# Mutating a nanobody against peptide-methionine (R)-S-oxide reductase

The target is a bacterial peptide-methionine (R)-S-oxide reductase: MREHILVPPTPTTTSSTASSSSMLFGSPSTTEIEWKNLLPPKTYHIMREAGTERPFSNPLNSEKRAGTYVSADCGEPLFRSEQKYHSGTGWPSFWAPINSEAVKLDEDTSIPFQPRTEVITSKCGGHLGHVFDDGPEPTGKRYCINGAALRFIPDPVASSTSSTIGL

The starting nanobody, numbered sequentially along its chain, is: QVKLEESGGGLVQAGRSLRLSCAASEHTFSFYNVGWFRQAPGKERESVAVISSNGSSTSYADSVKGRFTISRDNAKKTLYLQMNSLKPEDTAVYYCAAQILGPSSEISWGQGTQVTVSS

Modelled complex:
Amino acid sequence: MREHILVPPTPTTTSSTASSSSMLFGSPSTTEIEWKNLLPPKTYHIMREAGTERPFSNPLNSEKRAGTYVSADCGEPLFRSEQKYHSGTGWPSFWAPINSEAVKLDEDTSIPFQPRTEVITSKCGGHLGHVFDDGPEPTGKRYCINGAALRFIPDPVASSTSSTIGL
Amino acid sequence: QVKLEESGGGLVQAGRSLRLSCAASEHTFSFYNVGWFRQAPGKERESVAVISSNGSSTSYADSVKGRFTISRDNAKKTLYLQMNSLKPEDTAVYYCAAQILGPSSEISWGQGTQVTVSS
């Protein structure tokens, strides 16, 4: 008869290291499970499930600093601050994207309120919002974009010269 | 979401008229496409009439063309449906619906108002 020696199970110690993540982005190969873990829940719902953001709920609606609006999914530049304007709708509004390749336009056939033109990110296919023909010059377009689908990167400010005492 | 409240429904004789109203809670009402929908018992909800945000474009179901008129007053944040020459087939719960000219495709619905047309 073999003697059995009961060995207590080795405890698996899982150290949770505090994660710092601020500008993590996905890629065109990112799976939906990975998107759900990568994106804030509201951003995931909006960009991957074509969800709704309440008007006047996102601070980027009133953002006025110089800078670039990048997509929250793949970090691609989408709009510049110079293209942003106050539309009164309660969502960030732009009269043009940063370039013609930044976004893709698809027809949105919503029965019964037809038709509208959906705006999606070119690289990762994230839902951004819709474009309308009621915008200002020079394009006449209003790109009406969910703020939760954007991240704002301010332009660098010039470094102030420290007044250091020299002799 | 915009809150929508219908009023003006009731019991009415065939051939008569009724006017429905829908009050919206949002000062941005002028950025909504809005419309009237109806659902008869045991049937699917159907579009009756829709009107664009600035009122420049309207569309009607074939069954109501020439009898119903949709209109809006953006200053009062109110949508209307004038229903003339009512028929028993118009009996339904009538719903106000709104879709903002914004980033989402979602539709806001009112609670509905009953219209009953007696023969």

All structures and binding effects described here are computed predictions, not measurements.

1. Versus the parent (the best design so far, here the starting nanobody), the P103L variant is predicted to be the weaker binder. In the binder's CDR3 loop, P103 nestles against target W91, C144, I145 and N146, while its backbone hydrogen-bonds to target H127 and H130. The variant cannot be placed reliably on the target, so its contacts are unknown. Proline's compact ring may both fit this pocket and hold the backbone in position.

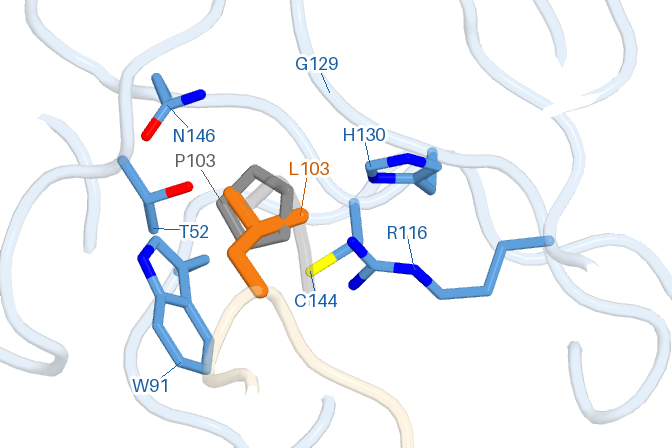
P103L is shown with the old side chain in gray, the new one in orange, and target residues including W91, H130 and C144 in blue. Each close-up shows one of several predicted models, with close polar atoms joined by dashes; the text goes by what most predictions agree on, which may be fewer bonds.

2. In silico, the affinity of Q99W+I100R declines relative to the parent. In CDR3, Q99 lies against target F113 and R116, and I100 against target W91. No dependable structure emerges for the variant. Tryptophan could crowd its site, and arginine brings charge to a hydrophobic contact, but their effects cannot be separated.

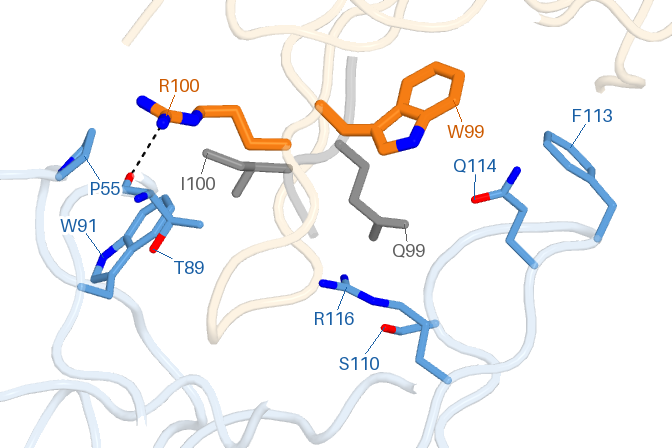
Q99W+I100R is shown with target W91, F113 and R116.

3. With V34F+I100M+S104N, the binder is predicted to grip the target better. CDR1 position 34 only grazes target F113, before and after. In CDR3, M100 keeps the contact with target W91 and gains a backbone hydrogen bond to target R116, while binder G102 loses its own. N104 preserves serine's contact with target T52 and backbone bond to R116, and its longer amide side chain adds a hydrogen bond to target N146. That bond plausibly helps, although no mutation is tested alone. This variant becomes the parent.

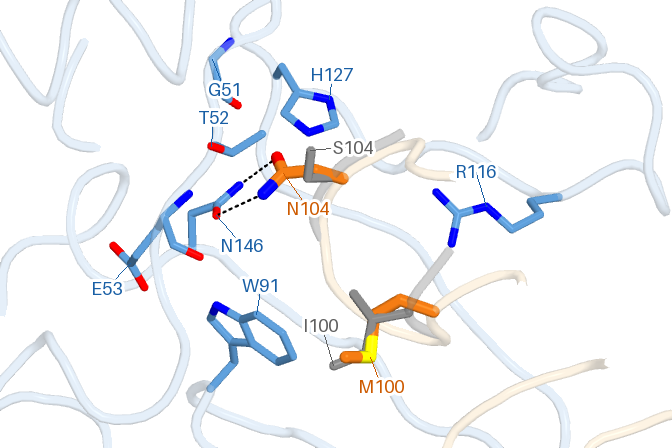
I100M and S104N are shown with target T52, W91, R116 and N146.

4. With Q99E+L101K+G102Y, predicted binding ranks far below the parent's. In the parent's CDR3, Q99 touches target F113 and R116 and hydrogen-bonds to the backbone of target Q114. L101 rests on target F132, its backbone bonded to target R142, and G102 just brushes target W91, R116, H130, F132 and C144. The variant's placement is uncertain, but lysine may be repelled by R142, and tyrosine may not fit where glycine does.

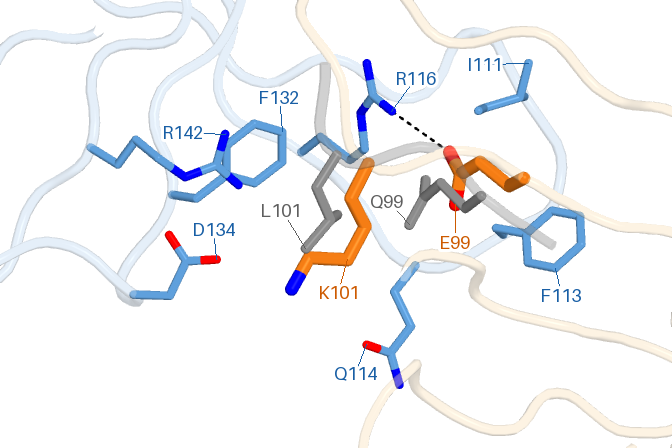
Q99E and L101K are shown with target F113, R116, F132 and R142.

5. The F31L+Q99H+G102Y variant shows much poorer computed binding. In CDR1, the parent's F31 covers target G88 and T89. The variant removes that aromatic ring, alters the glutamine beside target F113 and R116, and again enlarges G102. It yields no trustworthy complex. Tyrosine at 102 is a suspect shared with variant 4, though both also mutate position 99.

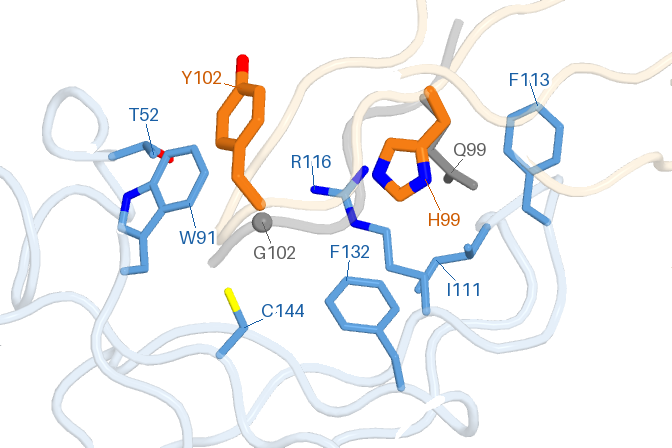
Q99H and G102Y are shown with target W91, F113, R116 and F132.

6. F31I+F34L+N104H is expected to impair binding severely. Both CDR1 phenylalanines become aliphatic, including the one against target G88 and T89. In CDR3, a bulkier ring replaces the amide that hydrogen-bonds to target N146. Either loss could matter, but without a reliable structure the cause stays open.

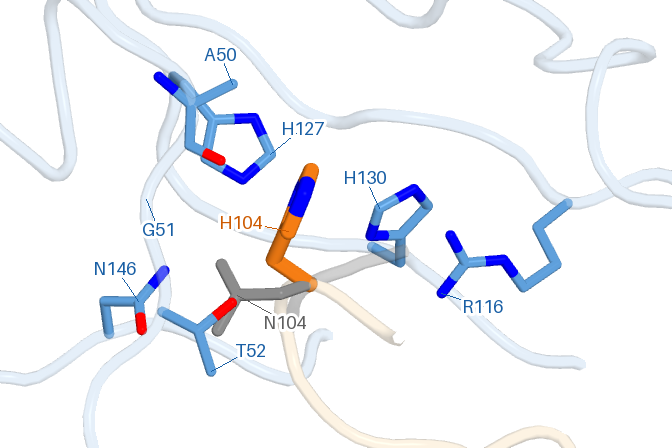
N104H is shown with target T52, R116 and N146.

7. Versus the parent, the T28R+S105L variant is predicted to be the stronger binder. In CDR1, T28 has no lasting target contact, whereas the longer R28 reaches target P55 and F56 and hydrogen-bonds to the backbone of target T89. In CDR3, position 105 trades hydrogen bonds with target D108 and R116 for packing against target R116 and H130. Arginine's hydrocarbon stem and flat head make it a reasonable surface for leucine to lie on. Either mutation could supply the gain, and both pass into the new parent.

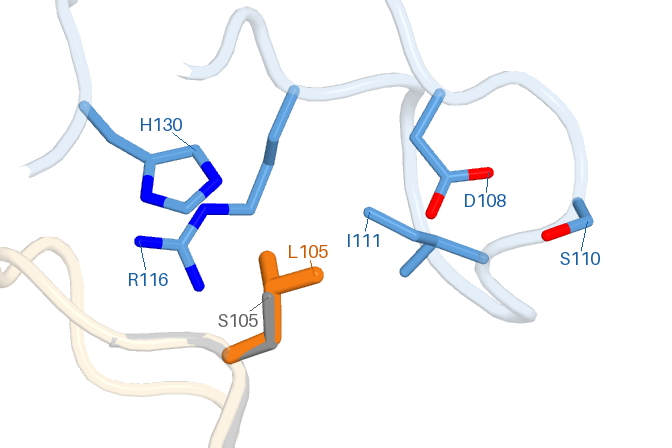
S105L is shown with target D108, R116 and H130.

8. In silico, the L101F variant's affinity falls sharply relative to the parent. This CDR3 residue keeps its backbone bond to target R142, but its side chain leaves target F132 for T89 and W91. Binder M100 loses its contact with W91, P103 its backbone bond to target H127, and R28 its contact with target P55. New hydrogen bonds, from binder Q99 to target R116 and binder N104 to the backbone of target A50, do not compensate. The larger ring seems to displace its neighbours, so even a swap between hydrophobic residues can be costly.

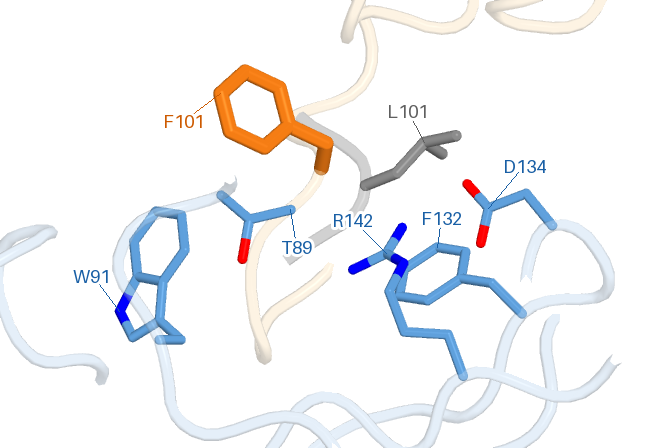
L101F is shown with target T89, W91, F132 and R142.

9. With Q99E+L101P+E106D, all in CDR3, the modelled grip on the target is about the same. E99 forms a salt bridge with target R116 and touches target I111 as well as F113, and binder I107 also reaches I111. P101 preserves leucine's contacts with target F132 and R142. However, the shorter D106 loses its hydrogen bond and packing with target T52. In CDR1, R28 lets go of target P55 and the T89 backbone, and F31 leaves T89. Gains and losses may cancel, and the parent is retained.

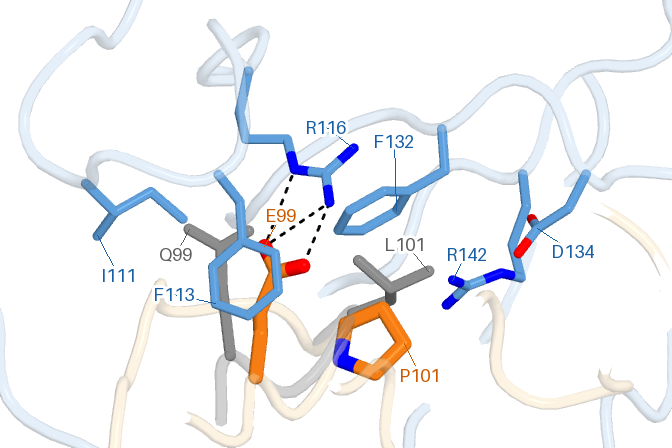
Q99E and L101P are shown with target I111, R116, F132 and R142.

10. With N104R+L105H, the design is predicted to rank far below the parent as a binder. The parent's N104 hydrogen-bonds to target N146 and the backbone of target G51, while L105 leans on target R116 and H130. The new contacts are unresolved. Arginine may be too long for the asparagine's site, and polar histidine may be a poor substitute for leucine.

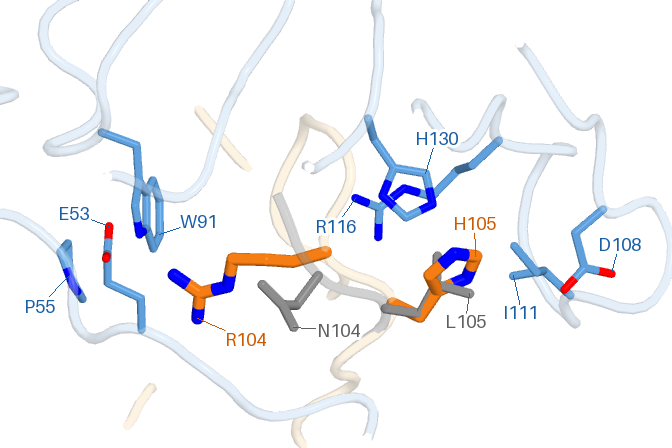
N104R+L105H is laid onto the parent's pose, with target W91, D108, R116 and H130.

11. The R28H+F31V+L101F variant shows far poorer predicted binding. It shortens the CDR1 side chains that reach target P55, F56, G88 and T89, and no convincing arrangement of the complex is found. L101F is already very damaging alone in variant 8, so this result says little about the CDR1 mutations.

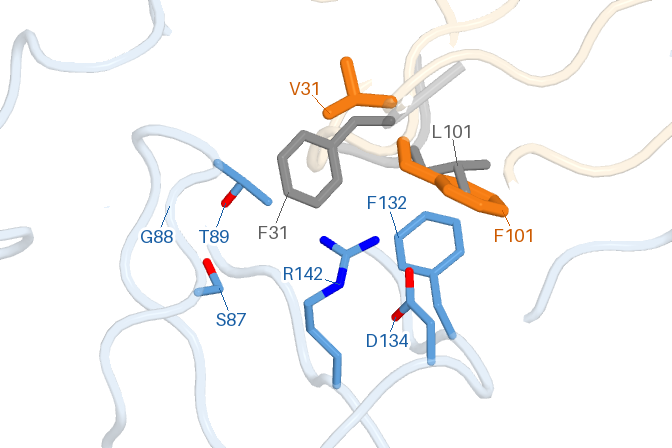
F31V and L101F are shown with target G88, T89 and F132.

12. N104T+L105T is expected to weaken binding greatly. Threonine is short and branches next to the backbone, so it may reproduce neither N104's hydrogen bonds to target G51 and N146 nor L105's packing against target R116 and H130. This is an inference, as the variant has no reliable model. Together with variant 10, it suggests that this CDR3 pair needs particular shapes, since excess bulk cannot explain both results.

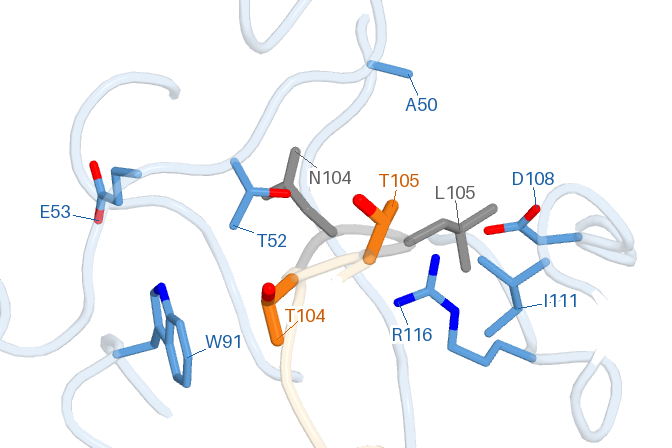
N104T+L105T is shown with target T52, D108 and R116.

13. Versus the parent, the Q99D variant is computed to be the stronger binder. Aspartate keeps this CDR3 position against target F113 and adds a salt bridge to target R116. Elsewhere, binder R28 gains packing with target T89, M100 a backbone bond to R116, and N104 packing with target T52. Binder F31 loses contact with target G88, and E106 its hydrogen bond to T52. Here a single mutation earns the credit, probably through charge pairing. E99 makes the same bridge in variant 9, where accompanying mutations may mask a benefit. Q99D is carried forward.

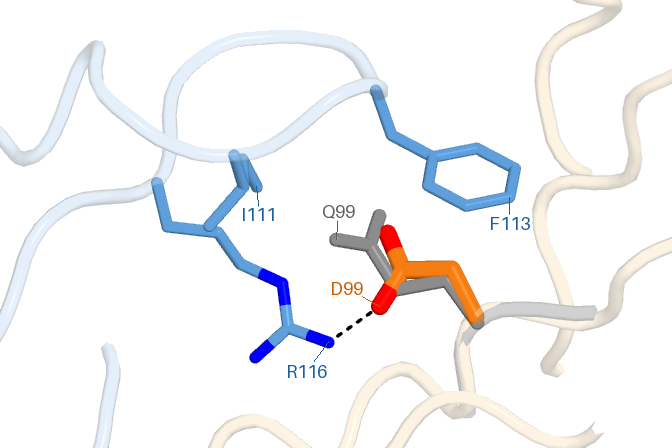
Q99D is shown with target I111, F113 and R116.

14. In silico, the F31W variant's affinity drops relative to the new parent. Tryptophan still touches target T89, but its CDR1 neighbour R28 loses its packing with target P55 and T89 and its hydrogen bond to the T89 backbone. The larger ring appears to keep its own contact at the arginine's expense.

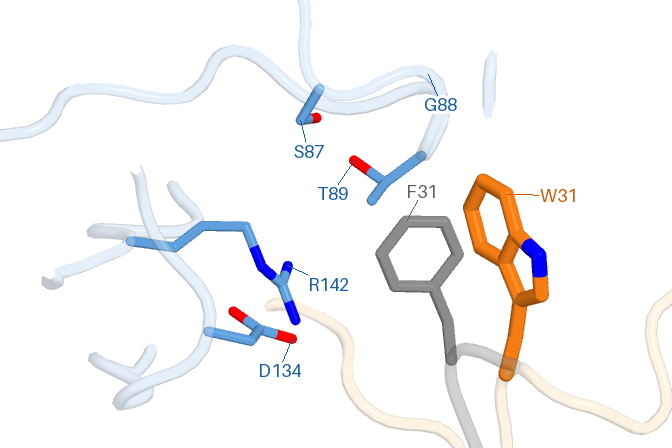
F31W is shown with target S87, G88 and T89.

15. With S57T+P103R, the binder's predicted grip is much worse. In CDR2, the parent's S57 hydrogen-bonds to target Q114, and threonine retains a hydroxyl. P103R is more drastic, putting a long, charged chain where proline fits against target W91, C144, I145 and N146. The variant's contacts cannot be assigned, but variant 1 makes losing proline the likelier cause.

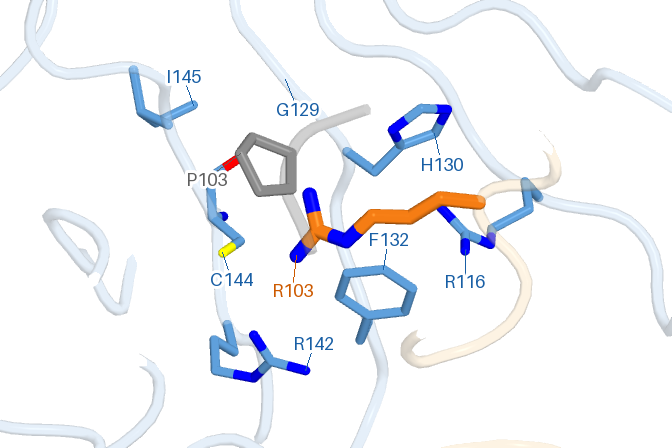
P103R is laid onto the parent's pose, with target H130, C144 and I145.

16. With F31S+P103V, modelled binding ranks far below the parent's. Serine removes the ring that meets target T89. Valine is close to proline in size but lacks its backbone constraint, which may matter for the hydrogen bonds to target H127 and H130. No clear binding geometry emerges, and either mutation could be responsible.

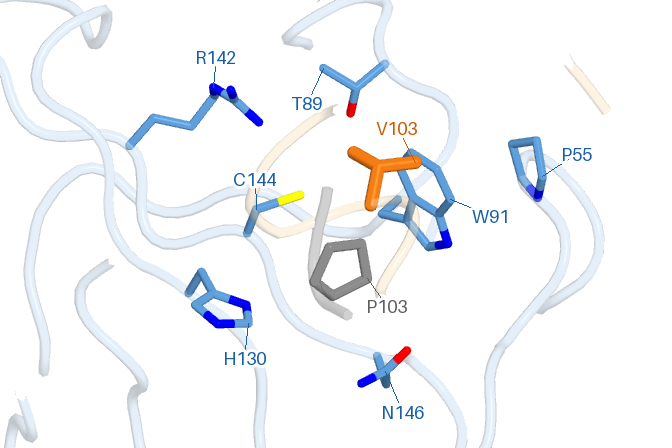
P103V is laid onto the parent's pose, with target W91, H130, C144 and N146.

17. The D99I+L101I variant shows much poorer computed binding. Isoleucine at 99 cannot form the salt bridge to target R116, and at 101 it shifts the branch point of the side chain facing target F132. The lost charge is a plausible cause, but the complex is too uncertain to show how either CDR3 residue sits. The parent stays.

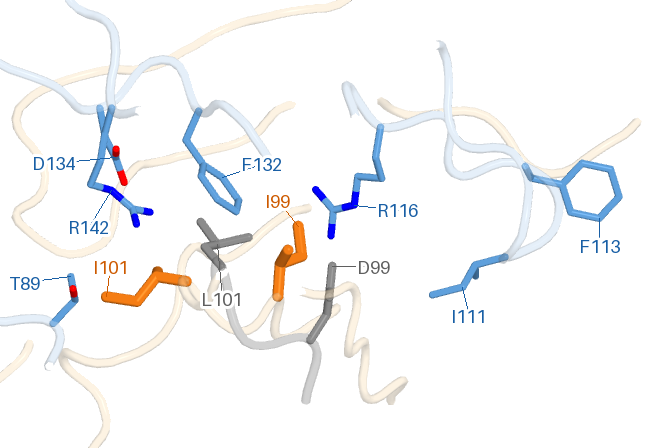
D99I+L101I is shown with target F113, R116, F132 and R142.

The best design overall is variant 13, which carries T28R+V34F+Q99D+I100M+S104N+S105L: QVKLEESGGGLVQAGRSLRLSCAASEHRFSFYNFGWFRQAPGKERESVAVISSNGSSTSYADSVKGRFTISRDNAKKTLYLQMNSLKPEDTAVYYCAADMLGPNLEISWGQGTQVTVSS

It is predicted to bind far better than the starting nanobody, with moderate confidence in the modelled interface.

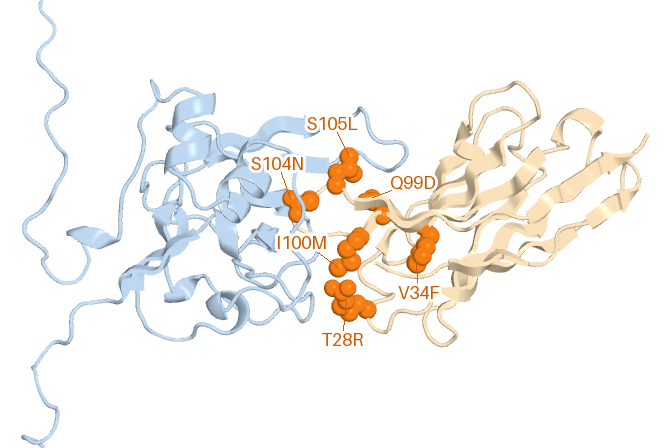
The final complex is shown with the target in pale blue, the binder in pale orange, and side chains that differ from the start as orange spheres.

Against this target, the predictions favor a closely fitted CDR3. They prefer proline at 103 in the pocket around target W91 and C144, and a modestly sized hydrophobic residue such as leucine at 101 against target F132. Aspartate at 99, paired with target R116, is the only improvement isolated to one mutation. Support for flexible, hydrophobic M100 on target W91, the N104 amide at target G51, H127 and N146, and aliphatic L105 against target I111 and R116 comes from combined mutations.

Around that loop, the models favor a long arginine at binder position 28, reaching target P55 and T89, with phenylalanine beside it at 31. Binder N33, F37, V50, A97 and I107 form a mostly hydrophobic seat for target F113, although no variant tests them. The predictions argue against replacing P103 or enlarging L101 or F31. Less directly, they also discourage adding bulk at G102, removing the charge at 99, or replacing N104 and L105 together.